Stepwise mutation of a nanobody against a Thermoclostridium caenicola WXG100 protein

The target was a WXG100 protein ("proteins of 100 residues with WXG") from Thermoclostridium caenicola, possibly a single domain of it.

Target sequence: MKMHVDPDRIEELGRQLKNFSYNIEDMYQYVYNMVTRLVETVEAKYHESYVRANTRALKEALGRLRNNTETAYRNLQDLAMFAINSASGYREKEYQIANRSRKTHWKHRNR

Starting nanobody, numbered sequentially rather than by an antibody scheme: QVQLQESGGGLVQAGGSLRLSCAASGSISSDNVMGWYRQAPGKEREFVAAISLFGRTNYADSVKGRFTISRDNAKNTVYLQMNSLKPEDTAVYYCAVLDNKTYRALYWGQGTQVTVSS

Structure prediction before any mutation:
């Protein structure tokens, strides 16, 4: 018995990587909701200029988190697409091999 | 405060295309999920499409393959490309800012009329 590539398992890996990237976005959205709720609450109660300076700094930090999270998201999407495209290539190769085997009338090799 | 300005509606023949735009203003809401709903006369407002901050999309089954939602985060603008339009697509189309957890609309635009003639 030989180990060989299973395109269906590779495609499933791609789907799992894509779903994980969605979890990354969901976590950012959770942090975004927390920070924006905090900013809205503080700005509604306090009107001094130093409050606006502090909430601006917090929003800028959130922006940096957004950019880093988006990069992680994009990298995971790229890995997912690599896996999906690789599965397609392996299916085509397996089709070509099976087609050649039918022309020779071969039975399955012993186990 | 968030303001939504839709544009791009109009009259088109069946099989034709339209592109809707929705510009959002209001700094704190720029990272929300955005989407489109529509309402035909005498019917309930129904979901059409949504797009997350990073570009994850969701579509109603009735429009999959024909409509494409996209966004330009630098412009705080969401677009709906509508191809292969059918008379049943006739409705007022509303842009919406959606809650990131529930996808319930937090803010609505004024709506833009799309009419698809036979």
């Amino acid at each position: 018995m030989k180990m060989h590539v299973d395109p269906d398992r590779i495609e499933e890996l791609g789907r799992q990587l894509k779903n994980f990237s969605y979890n990354i976005e969901d976590m950012y959205q959770y942090v975004y909701n927390m920070v924006t709720r905090l900013v809205e609450t503080v700005e509604a109660k306090y009107h001094e200029s130093y409050v606006r300076a502090n909430t601006r700094a917090l929003k800028e930090a959130l922006g940096r988190l957004r950019n880093n999270t988006e990069t992680a998201y994009r990298n995971l999407q790229d890995l997912a697409m690599f896996a999906i495209n690789s599965a397609s290539g392996y299916r085509e190769k397996e089709y070509q091999i099976a087609n050649r085997s039918r022309k020779t009338h071969w039975k399955h090799r012993n186990r | 405060q968030v303001q939504l300005q839709e544009s791009g509606g109009g009259l088109v023949q069946a099989g034709g295309s339209l592109r809707l735009s929705c510009a959002a203003s209001g700094s704190i809401s720029s990272d929300n999920v955005m989407g489109w709903y529509r309402q035909a006369p005498g019917k309930e407002r129904e979901f059409v499409a949504a797009i997350s901050l990073f570009g994850r999309t969701n579509y109603a089954d009735s429009v999959k393959g024909r409509f494409t939602i996209s966004r330009d985060n630098a412009k705080n603008t969401v677009y709906l490309q509508m191809n292969s339009l059918k008379p049943e697509d006739t409705a007022v189309y509303y842009c919406a800012v959606l809650d990131n957890k529930t996808y319930r609309a937090l803010y609505w635009g004024q709506g833009t009329q799309v009419t698809v003639s036979s």

All structures and outcomes below were computed, not measured, with each effect assessed at the predicted binding interface.

The first step introduced D31M and K101Y into the binder. D31, in CDR1, had hydrogen-bonded to target Y28 and Q29, rested against Y32 and formed a salt bridge with R66, whereas K101, in CDR3, only grazed target Y30. Following these mutations, the complex was predicted to be less stable, and the starting design remained the incumbent. M31 retained only the packing on target Y32, and Y101 made no steady contact. Losing the carboxylate's polar interactions probably outweighed a new contact between binder F54 and target Y28.

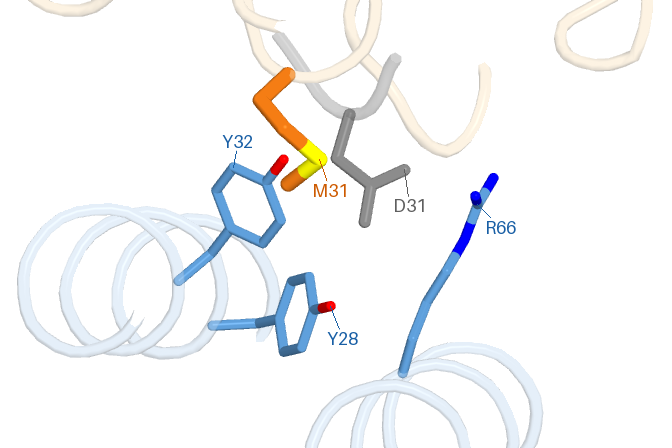
D31M beside target Y28, Y32 and R66, with the old side chain gray, the new one orange and target residues blue, as in all close-ups. In every panel, a dashed line is a polar contact in that particular model; the text counts only contacts that most of the models share.

The second step paired S52G with F54L in CDR2. S52 had hydrogen-bonded to target E25. F54 had packed against target E25, T69, E70 and Y73, with backbone hydrogen bonds to E25 and R74. The substitutions greatly reduced predicted affinity, and the variant could not be placed reliably on the target. Removing a hydroxyl and a well-embedded aromatic ring together may have left the loop without an anchor.

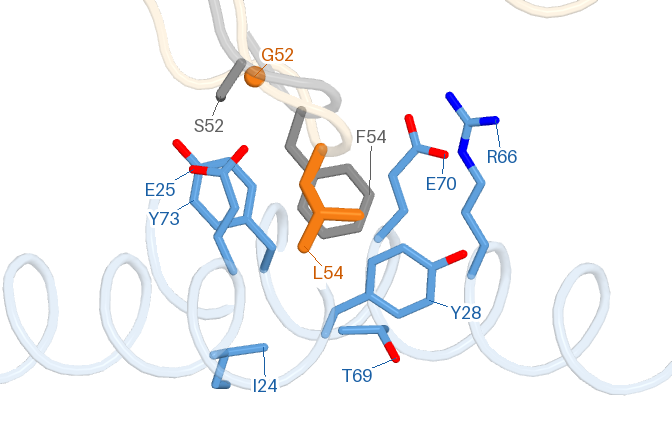
F54L and S52G with target residues including E25, T69, E70 and Y73.

The third step made N32I and L53F. Binder N32 had lightly touched target Y32, while L53 lay against target Y28 and R66 and hydrogen-bonded to E25 through its backbone. With these mutations in place, the binder was expected to bind less well. I32 brushed target Q29 and F53 preserved the leucine's contacts, but the pose shifted. Although binder F54 gained packing on target Y28, D31 lost its contacts with target Y28, Q29 and Y32. The larger ring may have displaced CDR1, though N32I could also have been responsible.

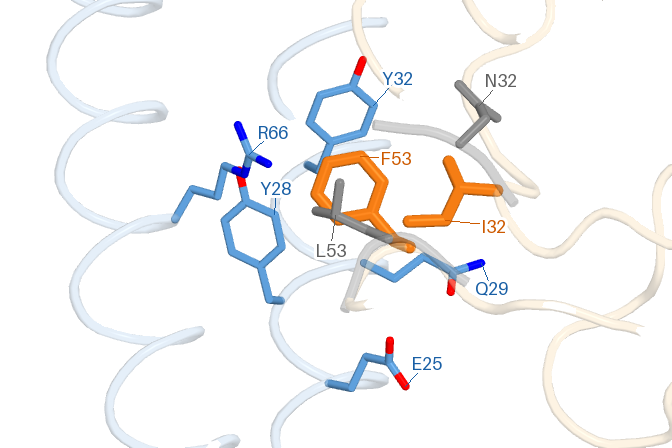
L53F and N32I with target E25, Y28, Q29, Y32 and R66.

The fourth step combined F54Q, at the ring lying against target T69, E70 and Y73, with R56T, at a CDR2 arginine that packed on target Y22. The variant was predicted to bind far less strongly than the incumbent, and no dependable pose emerged. Glutamine lacks the ring's broad nonpolar face and threonine lacks arginine's reach and charge, so either loss could have mattered.

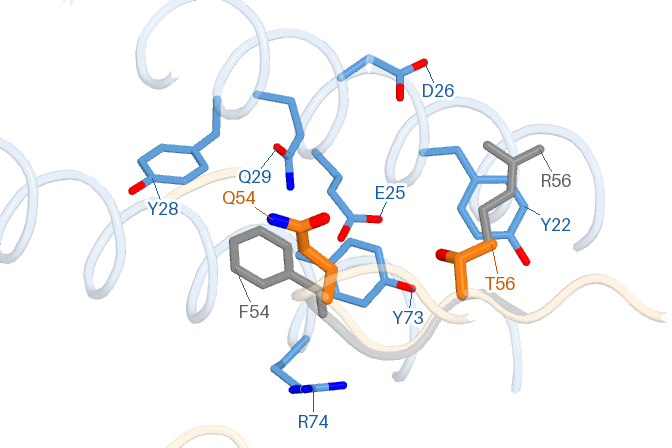
F54Q and R56T laid onto the earlier design's pose, near target Y22, E25, Y73 and R74.

The fifth step tested S29R and L53G. Binder S29 had only skimmed target Y32, whereas L53 packed on target Y28 and R66. Predicted binding was essentially unchanged, and the incumbent was kept. R29 packed on target Y32, and G53 retained the backbone bond to target E25. Binder F54 took up contacts with target Y28 and R66 but lost its bond to R74, and binder D31 no longer packed on target Y32. The new contacts plausibly compensated for the missing leucine side chain.

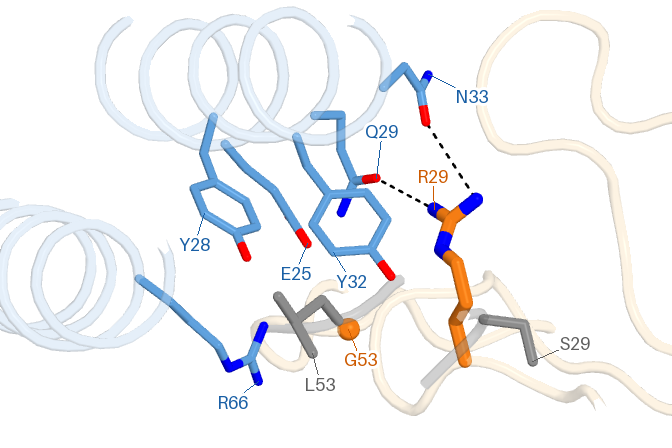
L53G and S29R with target E25, Y28, Y32 and R66.

The sixth step again placed S29R at the serine bordering target Y32, now with F54Y at the ring packed against target E25, T69, E70 and Y73. The modelled complex was much less stable, with no reliable pose. Since S29R had been tolerated in the preceding pairing, F54Y was the likelier cause. The site may lack room for even an added hydroxyl.

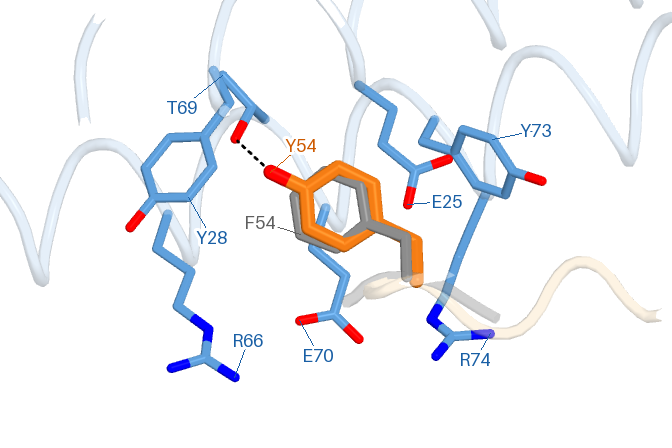
F54Y among target E25, T69, E70, Y73 and R74.

The seventh step introduced I28Y and N32F in CDR1. I28 had packed on target T36 and made a backbone hydrogen bond to target Y32, which binder N32 touched only faintly. The substitutions were roughly neutral for predicted affinity and were not retained. Binder Y28 grazed target Y32, E40 and K59, and F32 found no steady partner. The isoleucine's contacts therefore seemed to contribute little.

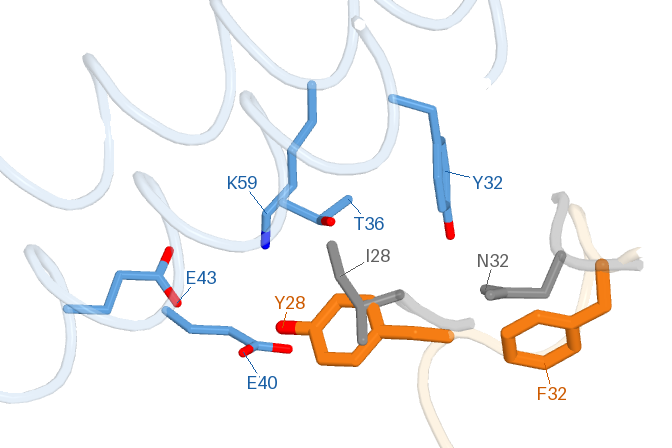
I28Y and N32F with target Y32, T36, E40 and K59.

The eighth step made N32D and G55L, at binder residues in marginal contact with target Y32 and E25, respectively. With both in place, the binder was expected to bind worse. D32 brushed target Q29, Y32 and N33, and L55 brushed target R74. These faint contacts did not explain the decline, although glycine may permit a CDR2 turn that other residues strain.

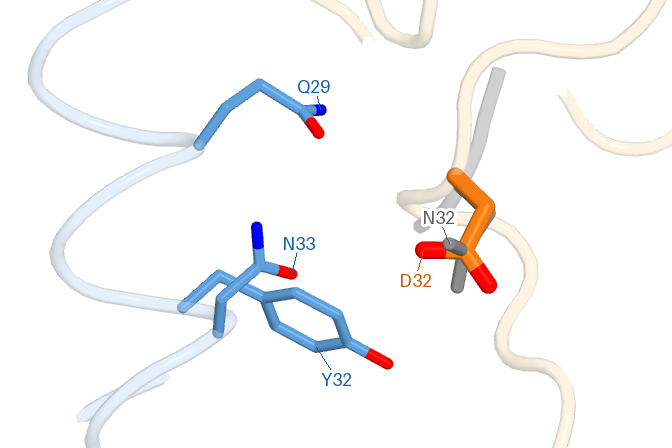
N32D beside target Q29, Y32 and N33.

The ninth step combined D31N with R56S. D31 had supplied the salt bridge to target R66 and hydrogen bonds to target Y28 and Q29, and R56 had rested on target Y22. The variant was predicted to bind far more weakly than the incumbent and had no well-defined pose. Asparagine preserves the shape of aspartate but not its charge, so loss of the salt bridge may have contributed, as may shortening the arginine.

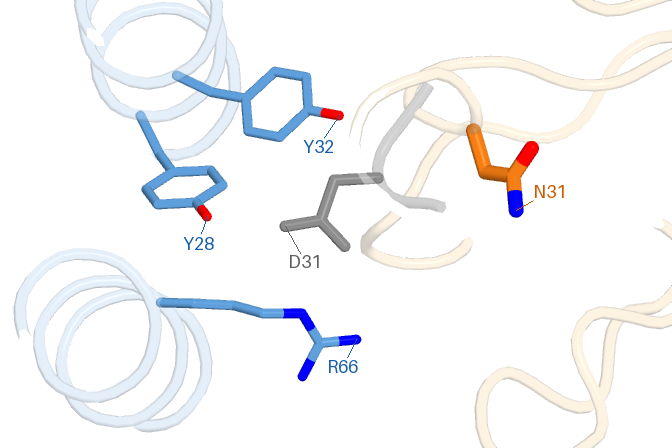
D31N laid onto the earlier design's pose, beside target Y28, Y32 and R66.

The tenth step paired L53M, at the leucine against target Y28 and R66, with R56S, at the arginine against target Y22. Computed binding decreased sharply, and the binder's placement was again uncertain. Because even glycine had been accommodated at position 53 alongside S29R, and R56S was shared with the preceding step, loss of the arginine was the more probable cause.

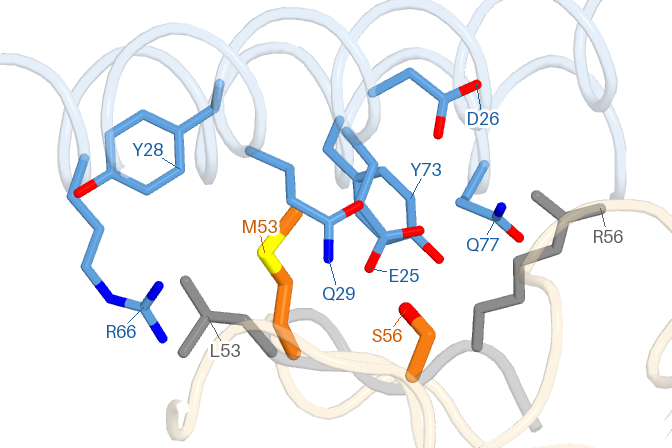
L53M and R56S with target residues including E25, D26, Y28 and R66.

The eleventh step introduced I28K and S52T. I28 had contacted target Y32 and T36, and S52 had hydrogen-bonded to target E25. Following these mutations, the complex was predicted to be more stable, and the variant became the incumbent. K28 exchanged the isoleucine's contacts for packing and a salt bridge with target E40. T52 kept the hydrogen bond and also packed on target E25, presumably through its extra methyl group. Both changes suited this acidic surface, and their contributions could not be separated.

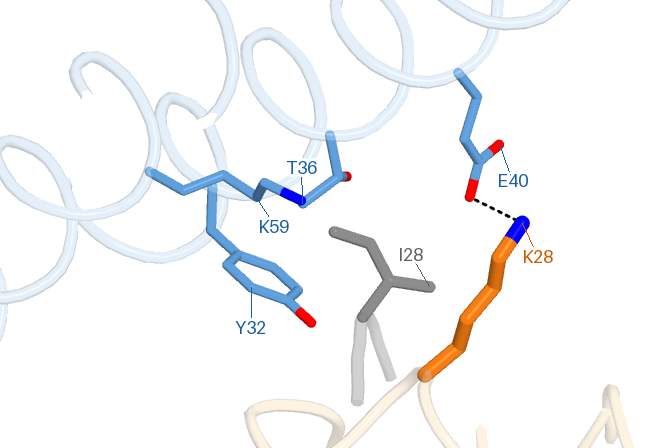
I28K with target Y32, T36, E40 and K59.

The twelfth step added S29D and N32L to the new incumbent, replacing two residues at the fringe of target Y32. The substitutions reduced predicted affinity. Neither new side chain engaged the target steadily, binder K28 lost its packing on target E40, and binder D31 lost its backbone bond to target Q29. The cost thus appeared indirect, perhaps arising from a change in the shape of CDR1.

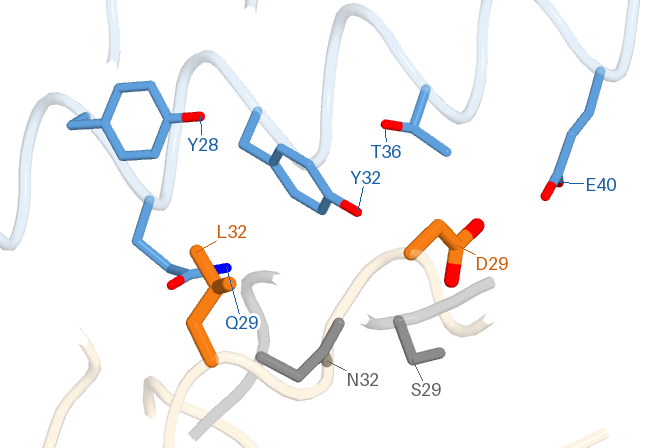
S29D and N32L with target Y28, Q29, Y32 and E40.

The thirteenth step made S29G and G55Y, where the binder had only just reached target Y32 and E25, respectively. This variant was expected to bind less well. G29 formed a backbone hydrogen bond to target Y32, Y55 packed on target R74, and binder D31 gained packing on target R66. However, binder T52 lost its packing on target E25, and F54 lost its bond to target R74. As with G55L, a bulky residue at 55 may have disturbed the CDR2 turn.

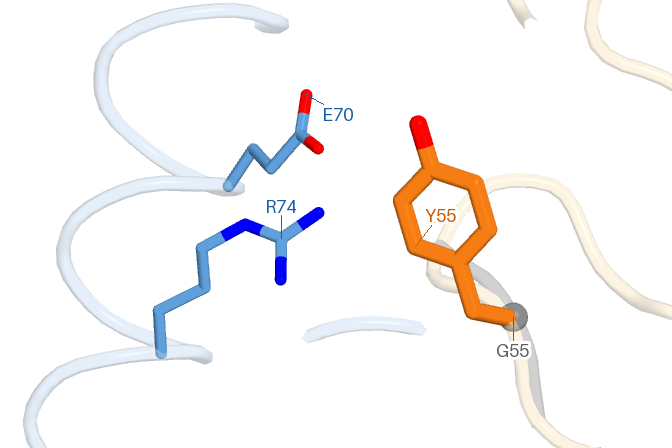
G55Y beside target E70 and R74.

The fourteenth step tested K28Y and S29D. K28 had formed the salt bridge with target E40, and S29 lay at the edge of target Y32. The variant was predicted to bind less strongly than the incumbent. Binder Y28 made no lasting contact, and D29 only grazed target Y32. Loss of the charge pair offered a simple explanation, although S29D had also accompanied a decline in the twelfth step.

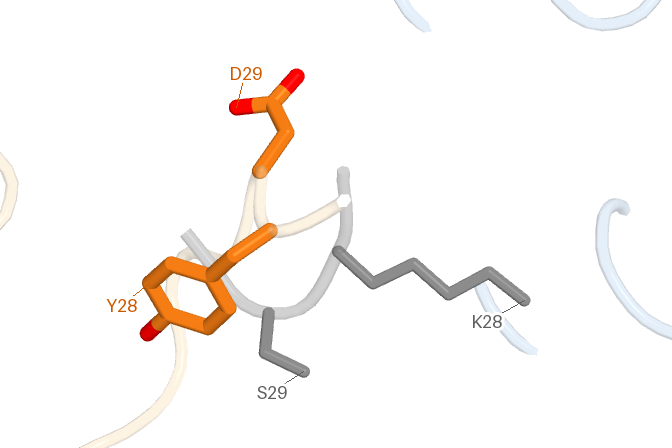
S29D and K28Y with the old binder laid onto the new pose and no target residue close enough to be drawn.

The fifteenth step combined S30P, at a serine in slight contact with target Y32, with R56H. In the incumbent, R56 packed on target Y22 and also formed salt bridges with target E25 and D26. Predicted binding decreased. P30 remained peripheral, and H56 kept the packing but neither salt bridge. Binder T52 also lost its packing on target E25, and binder N100 its hydrogen bond to target N33. Histidine, shorter and mostly uncharged, probably replaced only part of the arginine's function.

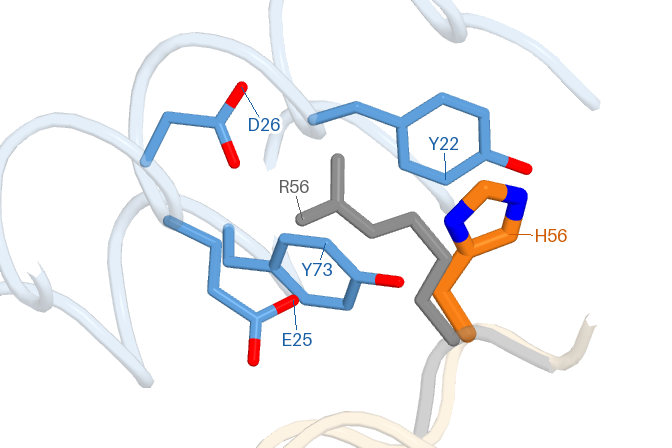
R56H with target Y22, E25, D26 and Y73.

The sixteenth step introduced T52Y and F54E. T52 had bonded to and packed on target E25, and F54 had occupied the site lined by target E25, T69, E70 and Y73. The modelled complex was far less stable and lacked a credible pose. A carboxylate between two target glutamates would likely be repelled, and tyrosine may have been too large for position 52.

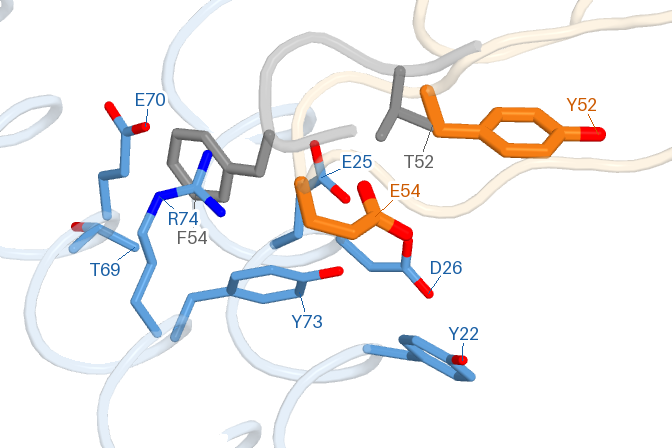
F54E and T52Y laid onto the earlier design's pose, near target E25, T69, E70 and Y73.

The seventeenth step paired F54H, at the ring against target T69, E70 and Y73, with R56L, at the arginine contacting target Y22, E25 and D26. The substitutions severely reduced predicted affinity, leaving the binding geometry unresolved. Histidine is smaller and more polar than phenylalanine, and leucine cannot form salt bridges, so both probably fitted poorly.

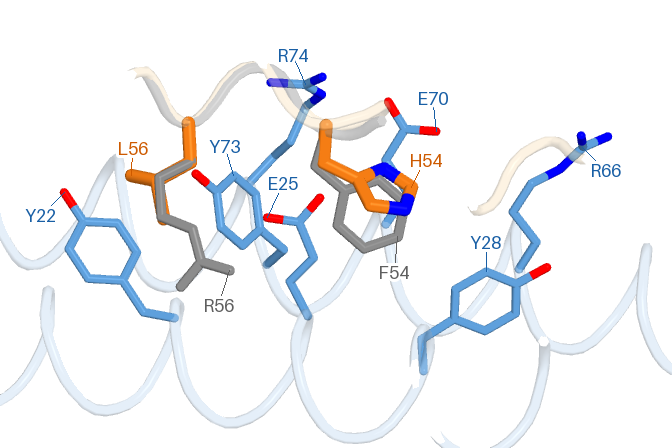
F54H and R56L laid onto the earlier design's pose, near target Y22, E25, E70 and Y73.

The eighteenth step made V33P and N100Y. Binder V33 had no steady target contact, while N100, in CDR3, hydrogen-bonded to target Q29 and N33 and packed on Q29. With these mutations in place, the binder was expected to bind better, and it became the incumbent. Y100 packed across target Q29, Y30 and N33, P33 grazed target Q29, and binder N32 gained a hydrogen bond to target N33. Binder K28 lost its packing on target E40, and R56 its salt bridge with target E25. Broader aromatic packing probably outweighed these losses, though proline may also have helped by stiffening CDR1.

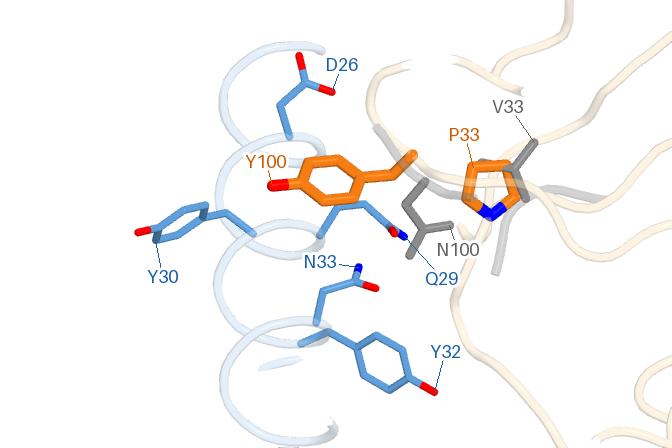
N100Y and V33P with target Q29, Y30, Y32 and N33.

This variant, carrying I28K, V33P, S52T and N100Y, was the best design overall. It was predicted to bind far better than the starting nanobody, with moderate confidence in the modelled interface.

Final sequence: QVQLQESGGGLVQAGGSLRLSCAASGSKSSDNPMGWYRQAPGKEREFVAAITLFGRTNYADSVKGRFTISRDNAKNTVYLQMNSLKPEDTAVYYCAVLDYKTYRALYWGQGTQVTVSS

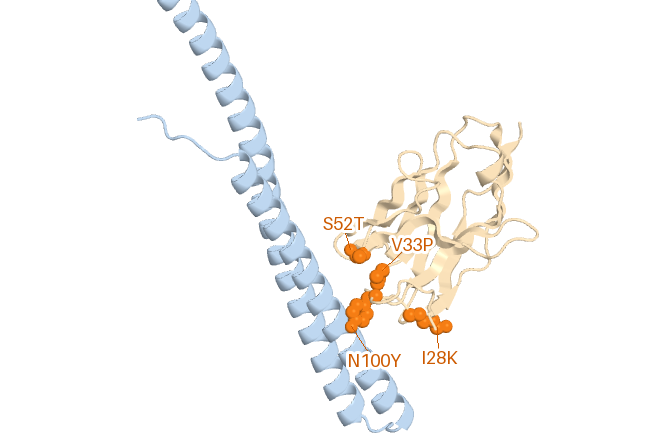
The whole final complex, with the target pale blue, the binder pale orange and side chains that differ from the start as orange spheres.

Taken together, the predictions favored a binder anchored on the target's helices by CDR2, although every mutation was tested in a pair and individual assignments remain inferences. They favored phenylalanine at binder position 54, against target E25, T69, E70 and Y73; a long, positive arginine at 56, reaching target Y22 and D26; and a small hydroxyl-bearing residue at 52 for target E25. At 53, the backbone bond to target E25 persisted with different side chains, and leucine was retained. Outside CDR2, they favored aspartate at 31 for target Y28 and R66, and tyrosine at 100 across target Q29, Y30 and N33, introduced together with proline at 33. Lysine at 28 accompanied a gain, although its contact with target E40 was not among the main features of the final interface.

The predictions disfavored every tested replacement of binder F54, including tyrosine, as well as variants that removed the charge at 31 or 56, put bulk in place of G55, or placed aspartate at 29. Hydrophobic residues at binder position 32 brought no predicted benefit, and the retained asparagine ultimately hydrogen-bonded to target N33.